Mutating a minibinder against a B12-binding domain-containing protein

The target is a B12-binding domain-containing protein from a Gemmatimonadota bacterium.

Target sequence: MPIQPVGGHVAPDTERVTLALDHIKQMRTDALEQLLMRSAVEMRPHELVESLMVPLLQEVGRGWQAGRLPPSTEHIASVAIRRFLEWMSSTNQKDQAAPLALTGTPAGQQHEFGALLAGVVAAYEGWRVRFLGPDLPALEIARAAQTMNARMVALSAVHPRLDAKGVHEVLELRRLLTTNVKIVIGGAGAEPHRDRWQEAGILSPSTFSGFRDSLQIPENKS

Starting binder: SREERQSQRLTRAAVEVMVAVWFGVHPRPKARELRRLKRASDSPDDRALARRALRAARERFGV

Backbone model:
């Protein structure tokens, strides 16, 4: 989903981000997990995502790209953060009547955290959530959505920019699913193709606030 | 240490209660476990965390 907000947004919680990065750099995995878990209780869900998780993941990505984080350190942090986000969005404690959102990334897209963050946002808005994993062909996503009776598929394409094949895969997913199933795509890799998404009936919010709007279900019960 | 493990147990229980509240699922028996962990805790920060989660549960479910 969107990794960078558009326009003015909630400022990063610099103290929490700095402390989390310090734990990551020192490979204090238990302390990192404890900080994230405590933050989930202490912060409103939107603040957790926008003021802590997004800026933290951005700093980890920058540090990795700049060579300031060793590969093992980045890997361990990613595993801990993934486990935390999956736990937050778990469907085991959900009302079976709640609508189901599937999250994942389309083929060619390996960066999973946007989809995991979308899952946390959807869970907060009352949806059941299942993360399908990254790098999935449209046919496999469609099969999962049909089998599990999903009402939404939320995709993240952060990097790289979707090429023509990637765009085709997302358009094919729209073709394979009935219009009763919302398809949402976000992330910097999807943004250049907004006109294509709009023409196909695919929602492309540029912020997590916009994504929350797409999670609203009309009161129409039919 | 044992104190650290106890704090982690309390924190996990608090998250599980909050997640249940988010999902509209009654957080029993996790709320019972959290209350017990809160009573046993000497940490003001941990007790405050537990109170926050339990308040959210009371607001959602009236318990």
């Amino acid at each position: 989903m969107p990794i960078q907000p558009v326009g003015g947004h909630v400022a990063p919680d610099t103290e929490r981000v700095t402390l989390a990065l310090d734990h990551i750099k020192q490979m204090r995995t238990d302390a990192l997990e404890q900080l994230l878990m405590r933050s989930a209780v202490e912060m409103r869900p939107h603040e957790l995502v926008e003021s802590l998780m997004v800026p933290l993941l951005q700093e980890v990505g920058r540090g990795w790209q700049a060579g300031r984080l060793p590969p093992s350190t980045e890997h361990i942090a990613s595993v801990a953060i993934r486990r935390f986000l999956e736990w937050m969005s778990s469907t085991n404690q959900k009302d079976q009547a709640a609508p189901l959102a599937l999250t994942g990334t389309p083929a060619g897209q390996q960066h999973e955290f946007g989809a995991l963050l979308a899952g946390v946002v959807a869970a907060y808005e009352g949806w059941r959530v299942r993360f399908l994993g990254p790098d999935l062909p449209a046919l496999e996503i469609a099969r999962a959505a049909q089998t599990m009776n999903a009402r939404m598929v939320a995709l993240s394409a952060v990097h790289p920019r979707l090429d023509a094949k990637g765009v085709h895969e997302v358009l094919e997913l729209r073709r394979l699913l009935t219009t009763n199933v919302k398809i949402v795509i976000g992330g910097a890799g999807a943004e250049p193709h907004r006109d294509r998404w709009q023409e196909a009936g695919i929602l492309s919010p540029s912020t997590f606030s916009g994504f929350r709007d797409s999670l609203q279900i009309p009161e129409n019960k039919s | 240490s044992r104190e650290e493990r106890q704090s982690q147990r309390l924190t996990r229980a608090a998250v599980e209660v909050m997640v249940a509240v988010w999902f509209g699922v009654h957080p029993r028996p996790k709320a019972r476990e959290l209350r017990r962990l809160k009573r046993a805790s000497d940490s003001p920060d941990d007790r405050a965390l537990a109170r926050r989660a339990l308040r959210a549960a009371r607001e959602r479910f009236g318990v």

All structures and binding outcomes here are computed, and none has been measured.

1. R12Y and L49R go into the starting binder, our first baseline. Arg12, in helix 1, rests on target Met37 and Trp87, while Leu49, in helix 3, lies against target Arg38, Val41 and Glu42. The predicted change in binding is a large decrease, and no reliable complex emerges. An arginine beside target Arg38 could be repelled, though the tyrosine may also contribute.

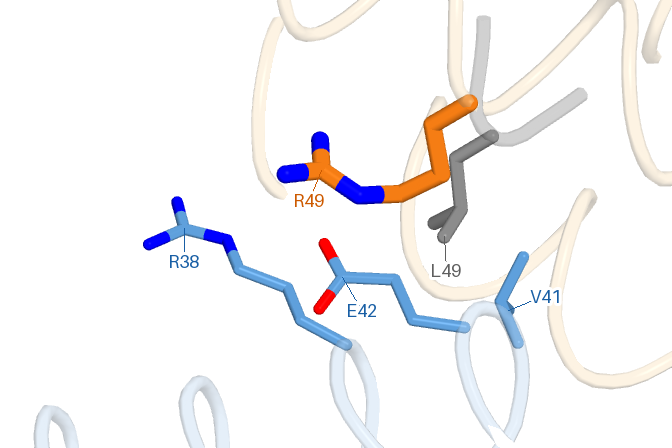
L49R beside target Arg38, Val41 and Glu42, with the old side chain gray, the new one orange and target residues blue. These views use one predicted model apiece and draw its polar contacts as dashes; a bond that most other predictions lack is treated as absent in the text.

2. E16P and L49I replace Glu16, which touches target Trp87, and Leu49 on the target's Arg38/Val41/Glu42 patch. In silico, they should lower affinity sharply. The binder cannot be placed with confidence. Proline probably disrupts helix 1, so this says little about isoleucine at 49.

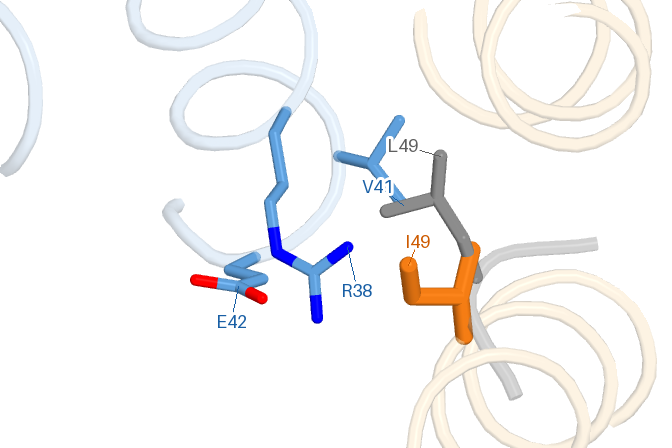
L49I with target Arg38, Val41 and Glu42.

3. V19D and D46W alter Val19, which sits against target Met88, and Asp46, which forms a salt bridge with target Arg38. It would seem from the prediction that affinity ends up far lower, with no dependable binding mode. Both mutations are plausible causes: one puts a charge against a greasy surface, and the other removes an ion pair.

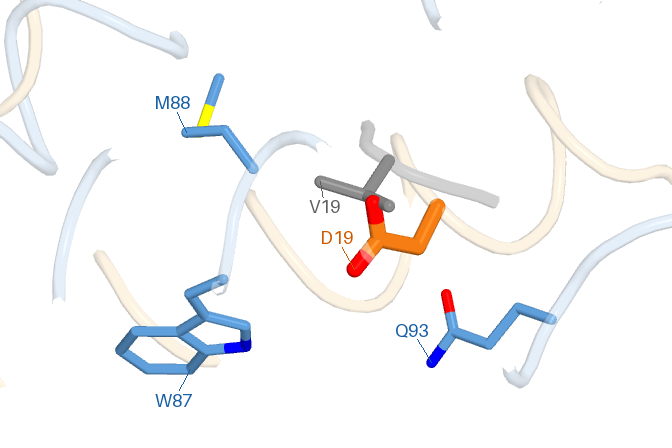
V19D overlaid on the earlier pose, with target Trp87, Met88 and Gln93.

4. W22V and F23W change neighboring aromatics in helix 1. Trp22 contacts target Pro45, Met88 and Tyr124, and Phe23 contacts target Ser89, Ser90, Lys94 and Ala123. With this pair, the modelled complex seems about as tightly bound, and the baseline stays. Val22 keeps only Tyr124, while Trp23 grazes target Asn92, Ala123, Tyr124 and Trp127. The thinner contacts don't explain the tie.

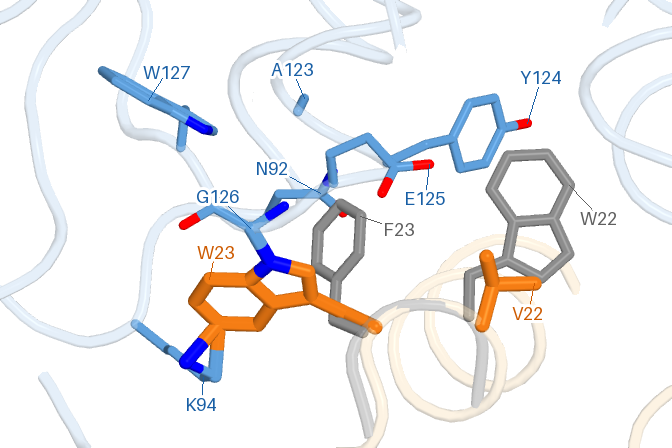
W22V and F23W, the old binder overlaid on the new pose, near target Asn92, Lys94, Ala123, Tyr124 and Trp127.

5. F23P and R52Y replace Phe23, by target Lys94 and Ala123, and Arg52, which leans on target Val41 and Glu42 from helix 3. Computed binding shows a large decrease, and the binder's position becomes uncertain. Proline removes an aromatic ring and may distort the end of helix 1, while tyrosine gives up a positive charge near Glu42.

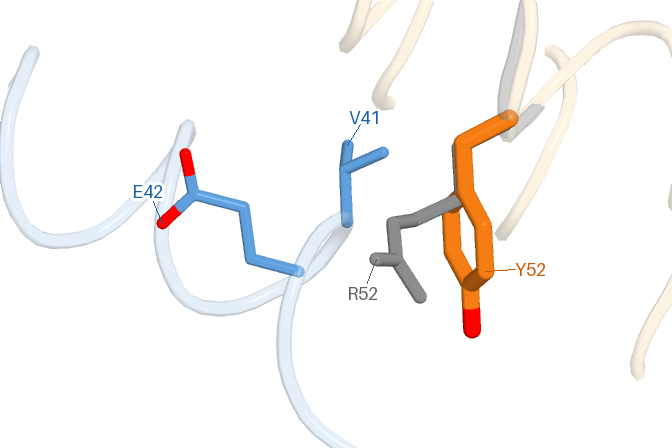
R52Y overlaid on the earlier pose, with target Val41 and Glu42.

6. R12I and L49Q revisit Arg12, on target Met37 and Trp87, and Leu49, over target Val41 and its neighbors. In silico, these should weaken binding greatly. There is no trustworthy complex to inspect. Glutamine may be too polar to cover Val41, or isoleucine may be a poor substitute for the long arginine.

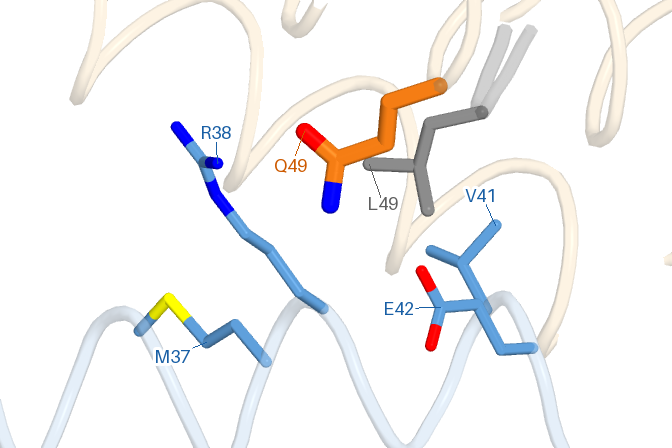
L49Q with target Met37, Arg38, Val41 and Glu42.

7. Q8E and V15A both fall in helix 1, where Gln8 only brushes target Asp30 and Gln34, and Val15 touches target Met37. Predicted affinity would seem to be far higher, and this design becomes the baseline. Glu8 settles against Gln34, and Ala15 reaches target Trp87 as well as Met37. Binder Val19 gains Trp87 and Trp22 gains target Ala40, although Ser7 loses its hydrogen bond to Gln34 and Arg12 leaves Trp87. A smaller residue at 15 may let the helix seat more closely, but neither mutation is tested alone.

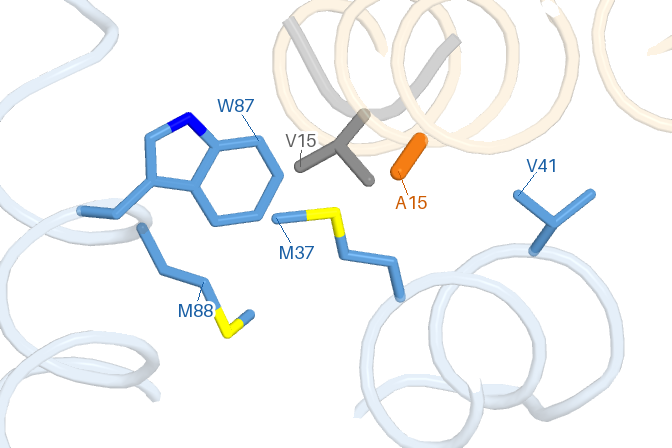
V15A with target Met37, Val41, Trp87 and Met88.

8. A15E and R60V change the new Ala15, against target Met37 and Trp87, and Arg60 in helix 3, which has no lasting target contact. With them, the complex is predicted to be far more loosely bound, and its arrangement is unclear. Glutamate is the likelier cause, since it brings bulk and charge to a snug nonpolar spot.

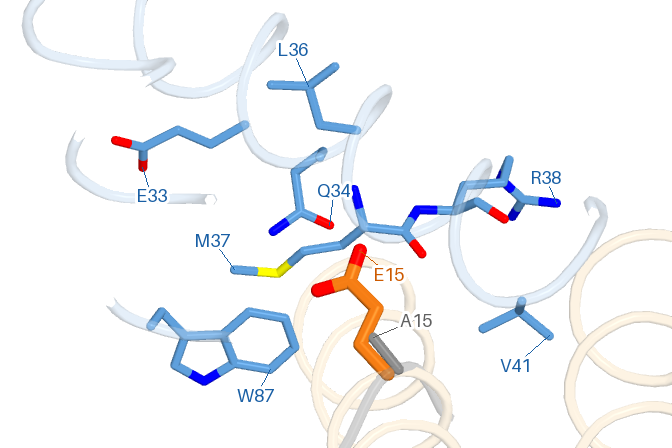
A15E overlaid on the earlier pose, with target residues including Gln34, Met37, Val41 and Trp87.

9. D46Y and L49F put aromatics in place of Asp46, the partner of target Arg38, and Leu49, which touches target Arg38, Val41 and Glu42. The binding prediction is a steep decrease, with no convincing placement. Tyrosine cannot form the salt bridge, and the two rings may crowd this patch.

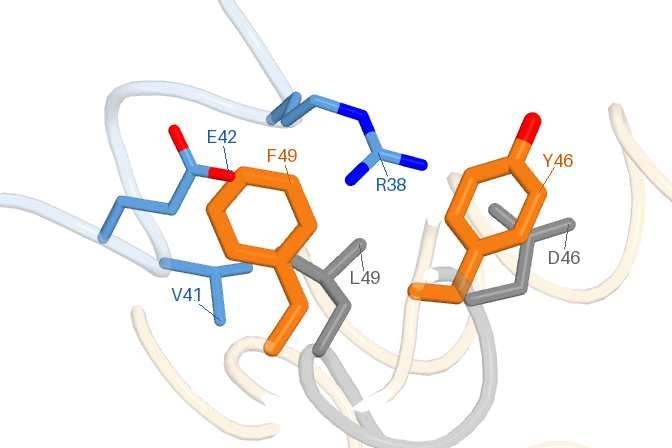
D46Y and L49F overlaid on the earlier pose, with target Arg38, Val41 and Glu42.

10. A20Q and W22I replace Ala20, which makes no regular target contact, and Trp22, now nestled among target Ala40, Pro45, Leu48, Met88 and Tyr124. In silico, affinity should fall a long way. Gln20 finds no partner, and Ile22 retains only Tyr124. Leaving that hydrophobic pocket underfilled probably hurts. Valine was tolerated in design 4, but alongside Trp23 and on a baseline where Trp22 made less extensive contact.

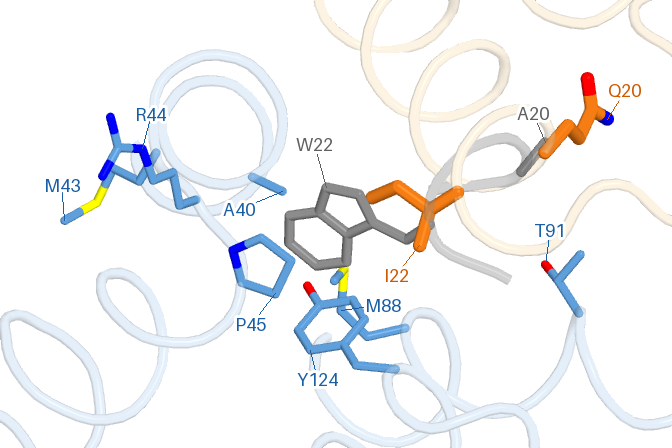
W22I and A20Q with target residues including Ala40, Pro45, Met88 and Tyr124.

11. A20V and F23I change the noncontacting Ala20 and Phe23, which now touches target Met88, Asn92, Lys94, Ala123 and Tyr124 and hydrogen-bonds to Lys94 through backbone. It would seem that this leaves computed affinity much lower, and no clear complex forms in the model. Isoleucine may not span the surface a ring covers, and both new residues are beta-branched, which helices tend to dislike.

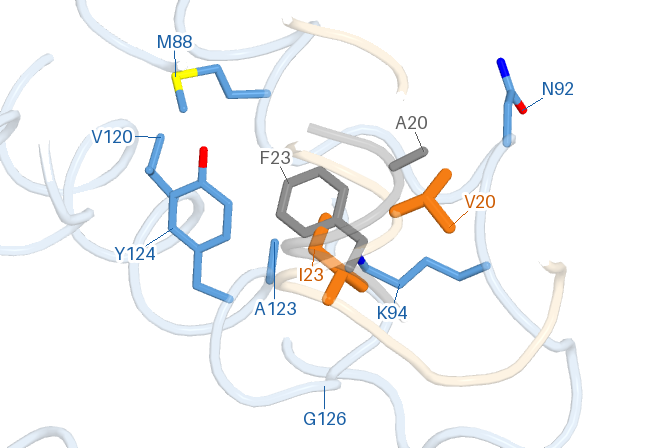
F23I and A20V with target residues including Met88, Asn92, Lys94, Ala123 and Tyr124.

12. A20R and R52N alter Ala20, still clear of the target, and Arg52, which now both rests on target Val41 and Glu42 and hydrogen-bonds to their backbone. With these mutations, the predicted complex seems much looser. Neither Arg20 nor Asn52 holds a target contact. Asparagine is probably too short to reach the backbone that arginine engages.

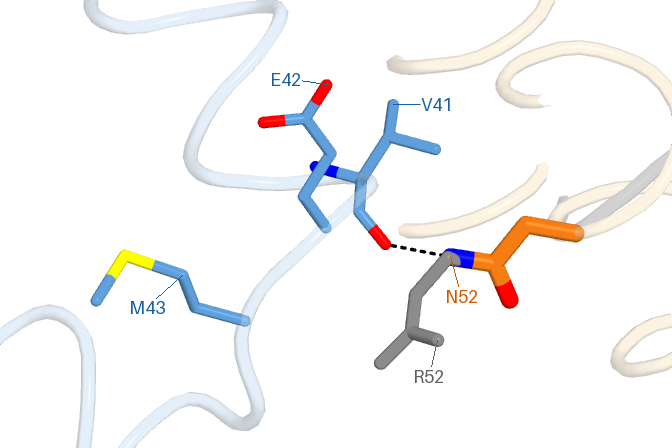
R52N with target Val41, Glu42 and Met43.

13. M18L and W22L replace Met18, on target Val41, and Trp22 in its pocket by target Pro45, Met88 and Tyr124. The modelled effect on binding is a large decrease. Leu18 still touches Val41, but Leu22 keeps only Tyr124. Binder Phe23 gains target Thr91 while losing its hydrogen bond to Lys94, and Glu16 leaves target Trp87. As in design 10, the vacated pocket is the likelier problem on this baseline.

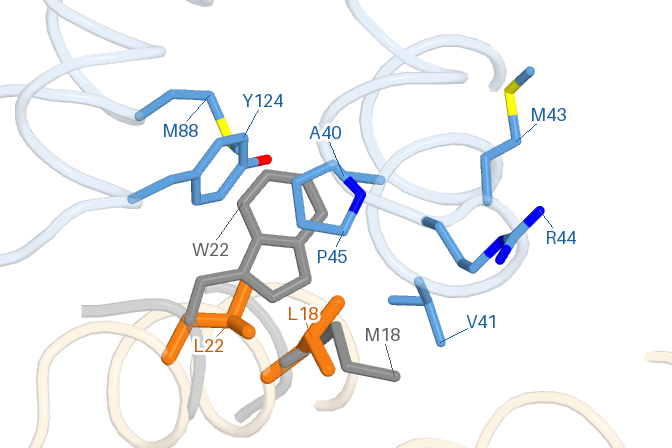
W22L and M18L with target residues including Ala40, Val41, Pro45, Met88 and Tyr124.

14. E16A and H26D change Glu16, which lies against target Trp87, and His26, a loop residue with no persistent target contact. In silico, they should raise affinity, and both carry forward into the new baseline. Ala16 just skims target Trp87 and Thr91, and Asp26 stays unengaged, but binder Val19 and Phe23 both pick up Thr91. Trading a charged side chain for a small, helix-friendly one may let helix 1 settle closer, although Asp26 could contribute indirectly.

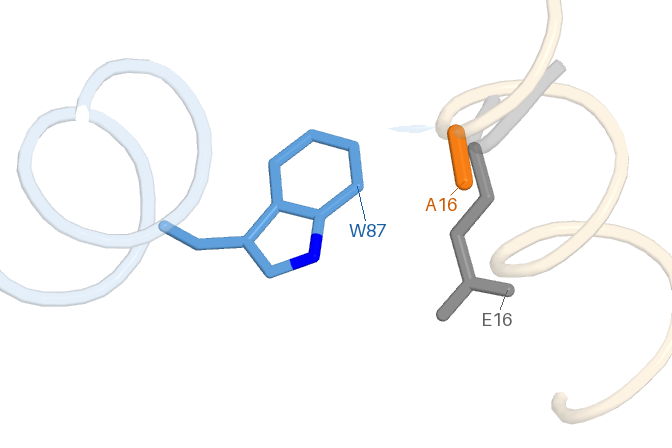
E16A beside target Trp87.

15. A20K and L49K put lysines at Ala20, which now grazes target Thr91, and Leu49, on target Arg38, Val41 and Glu42. The prediction would seem to leave affinity far lower. Lys20 still only grazes Thr91. Lys49 keeps Val41 but brings its positive charge close to Arg38, and the salt bridge from binder Asp46 disappears, as does Phe23's contact with Thr91. Repulsion at Arg38 is a likely cause and would also fit design 1.

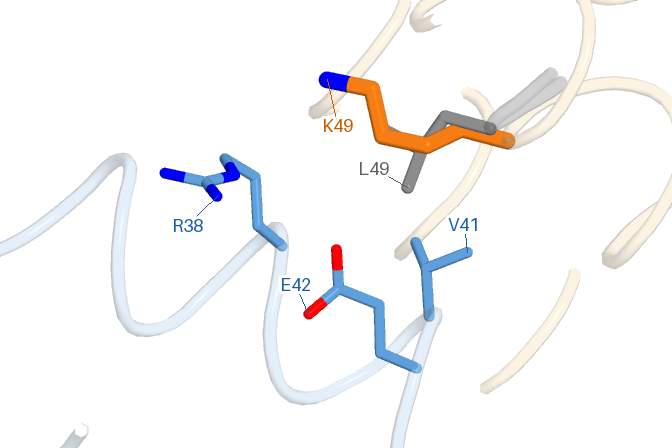
L49K with target Arg38, Val41 and Glu42.

16. E8A and V25Y replace Glu8, which touches target Gln34 near the like-charged Asp30, and loop residue Val25, which lightly meets the target loop from Asn92 to Lys94 along with Thr91. With this pair, the computed complex seems far more weakly held. Ala8 hardly reaches Gln34, though binder Ser7 regains its hydrogen bond there. Tyr25 lies against Thr91, Asn92 and Gln93, while binder Trp22 gains target Arg44 but loses Ala40, Leu48 and Met88. The tyrosine may make its new contacts at the cost of levering Trp22 partly out of its pocket.

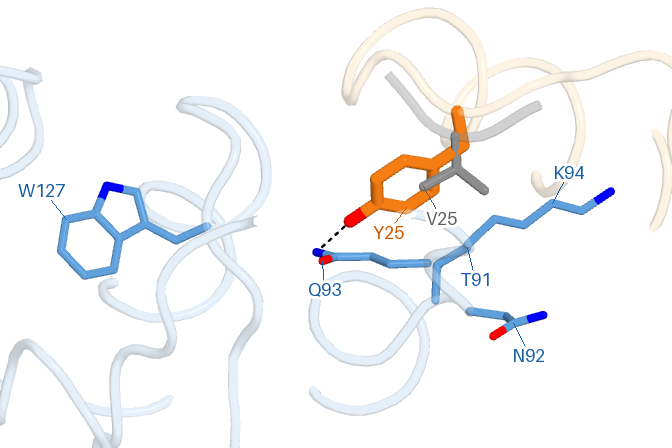
V25Y with target Thr91, Asn92, Gln93, Lys94 and Trp127.

17. T11R and L49F alter Thr11, tucked against target Gln34, Met37 and Arg38, and Leu49, which also touches Arg38, plus target Val41 and Glu42. The predicted binding change is a large decrease, and the docking is unreliable. Arginine at 11 could crowd and repel Arg38. Phe49 also appeared in design 9, so it may share the blame.

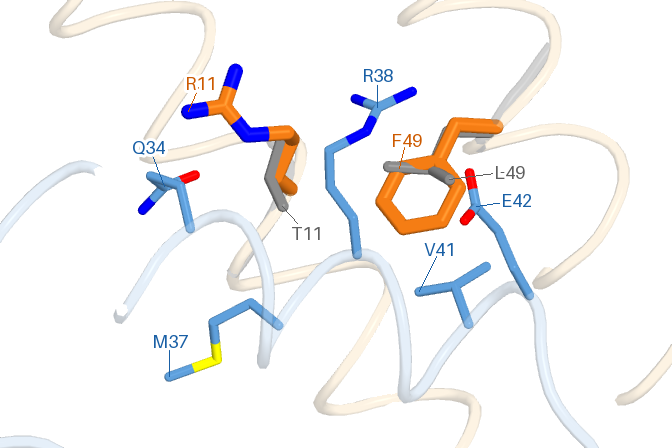
T11R and L49F overlaid on the earlier pose, with target Gln34, Met37, Arg38, Val41 and Glu42.

18. V19L and W22F are conservative mutations of Val19, on target Trp87, Met88 and Thr91, and Trp22, among target Ala40, Pro45, Leu48, Met88 and Tyr124. In silico, they should lower affinity, though less severely than designs 10 and 13 did against their baseline. Leu19 loses Thr91, and Phe22 keeps just Pro45 and Tyr124. Binder Phe23 gains Met88, and at target Gln34 Ser7 hydrogen-bonds while Glu8 lets go. Phenylalanine seems to fill part of the pocket, but the effect of Leu19 cannot be separated out.

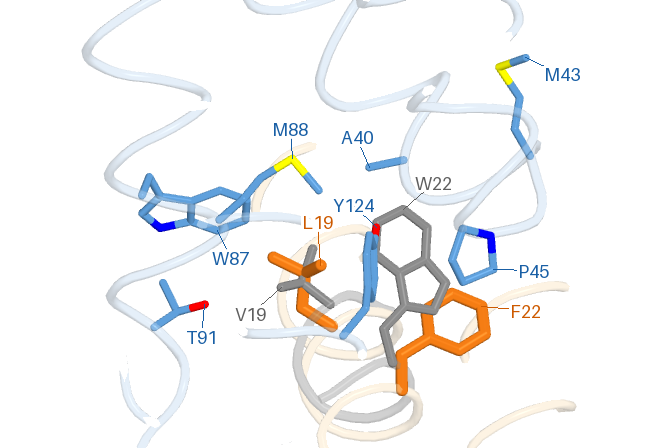
W22F and V19L with target residues including Pro45, Trp87, Met88, Thr91 and Tyr124.

The best overall is design 14, carrying Q8E, V15A, E16A and H26D. It has a confidently modelled interface and is predicted to bind far better than the starting binder.

Final binder: SREERQSERLTRAAAAVMVAVWFGVDPRPKARELRRLKRASDSPDDRALARRALRAARERFGV

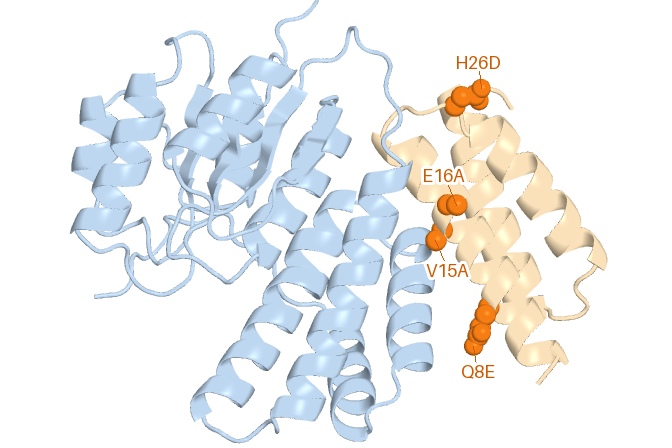
The final complex, with the target pale blue, the binder pale orange and the side chains that differ from the start as orange spheres.

So what does this target want? Every design changes two positions, so the preferences at single sites are inferences. Along helix 1, the predictions favor compact side chains: Thr11 by target Gln34, Met37 and Arg38, alanines at 15 and 16 by target Trp87, and Val19 on target Trp87, Met88 and Thr91. Glu8 leans on target Gln34, and Met18 covers target Val41. At the end of that helix they favor large aromatics, with Trp22 filling the target's Ala40/Pro45/Leu48/Met88/Tyr124 pocket and Phe23 lying across target Thr91, Asn92, Val120, Ala123 and Tyr124.

On helix 3, they favor an acid at 46 to pair with target Arg38, leucine at 49 over target Val41, and arginine at 52 to reach the backbone of target Val41 and Glu42. They argue against extra positive charge near Arg38, acids at 15 or 19, proline in helix 1, bulk at 25, and shrinking Trp22 once it is well seated.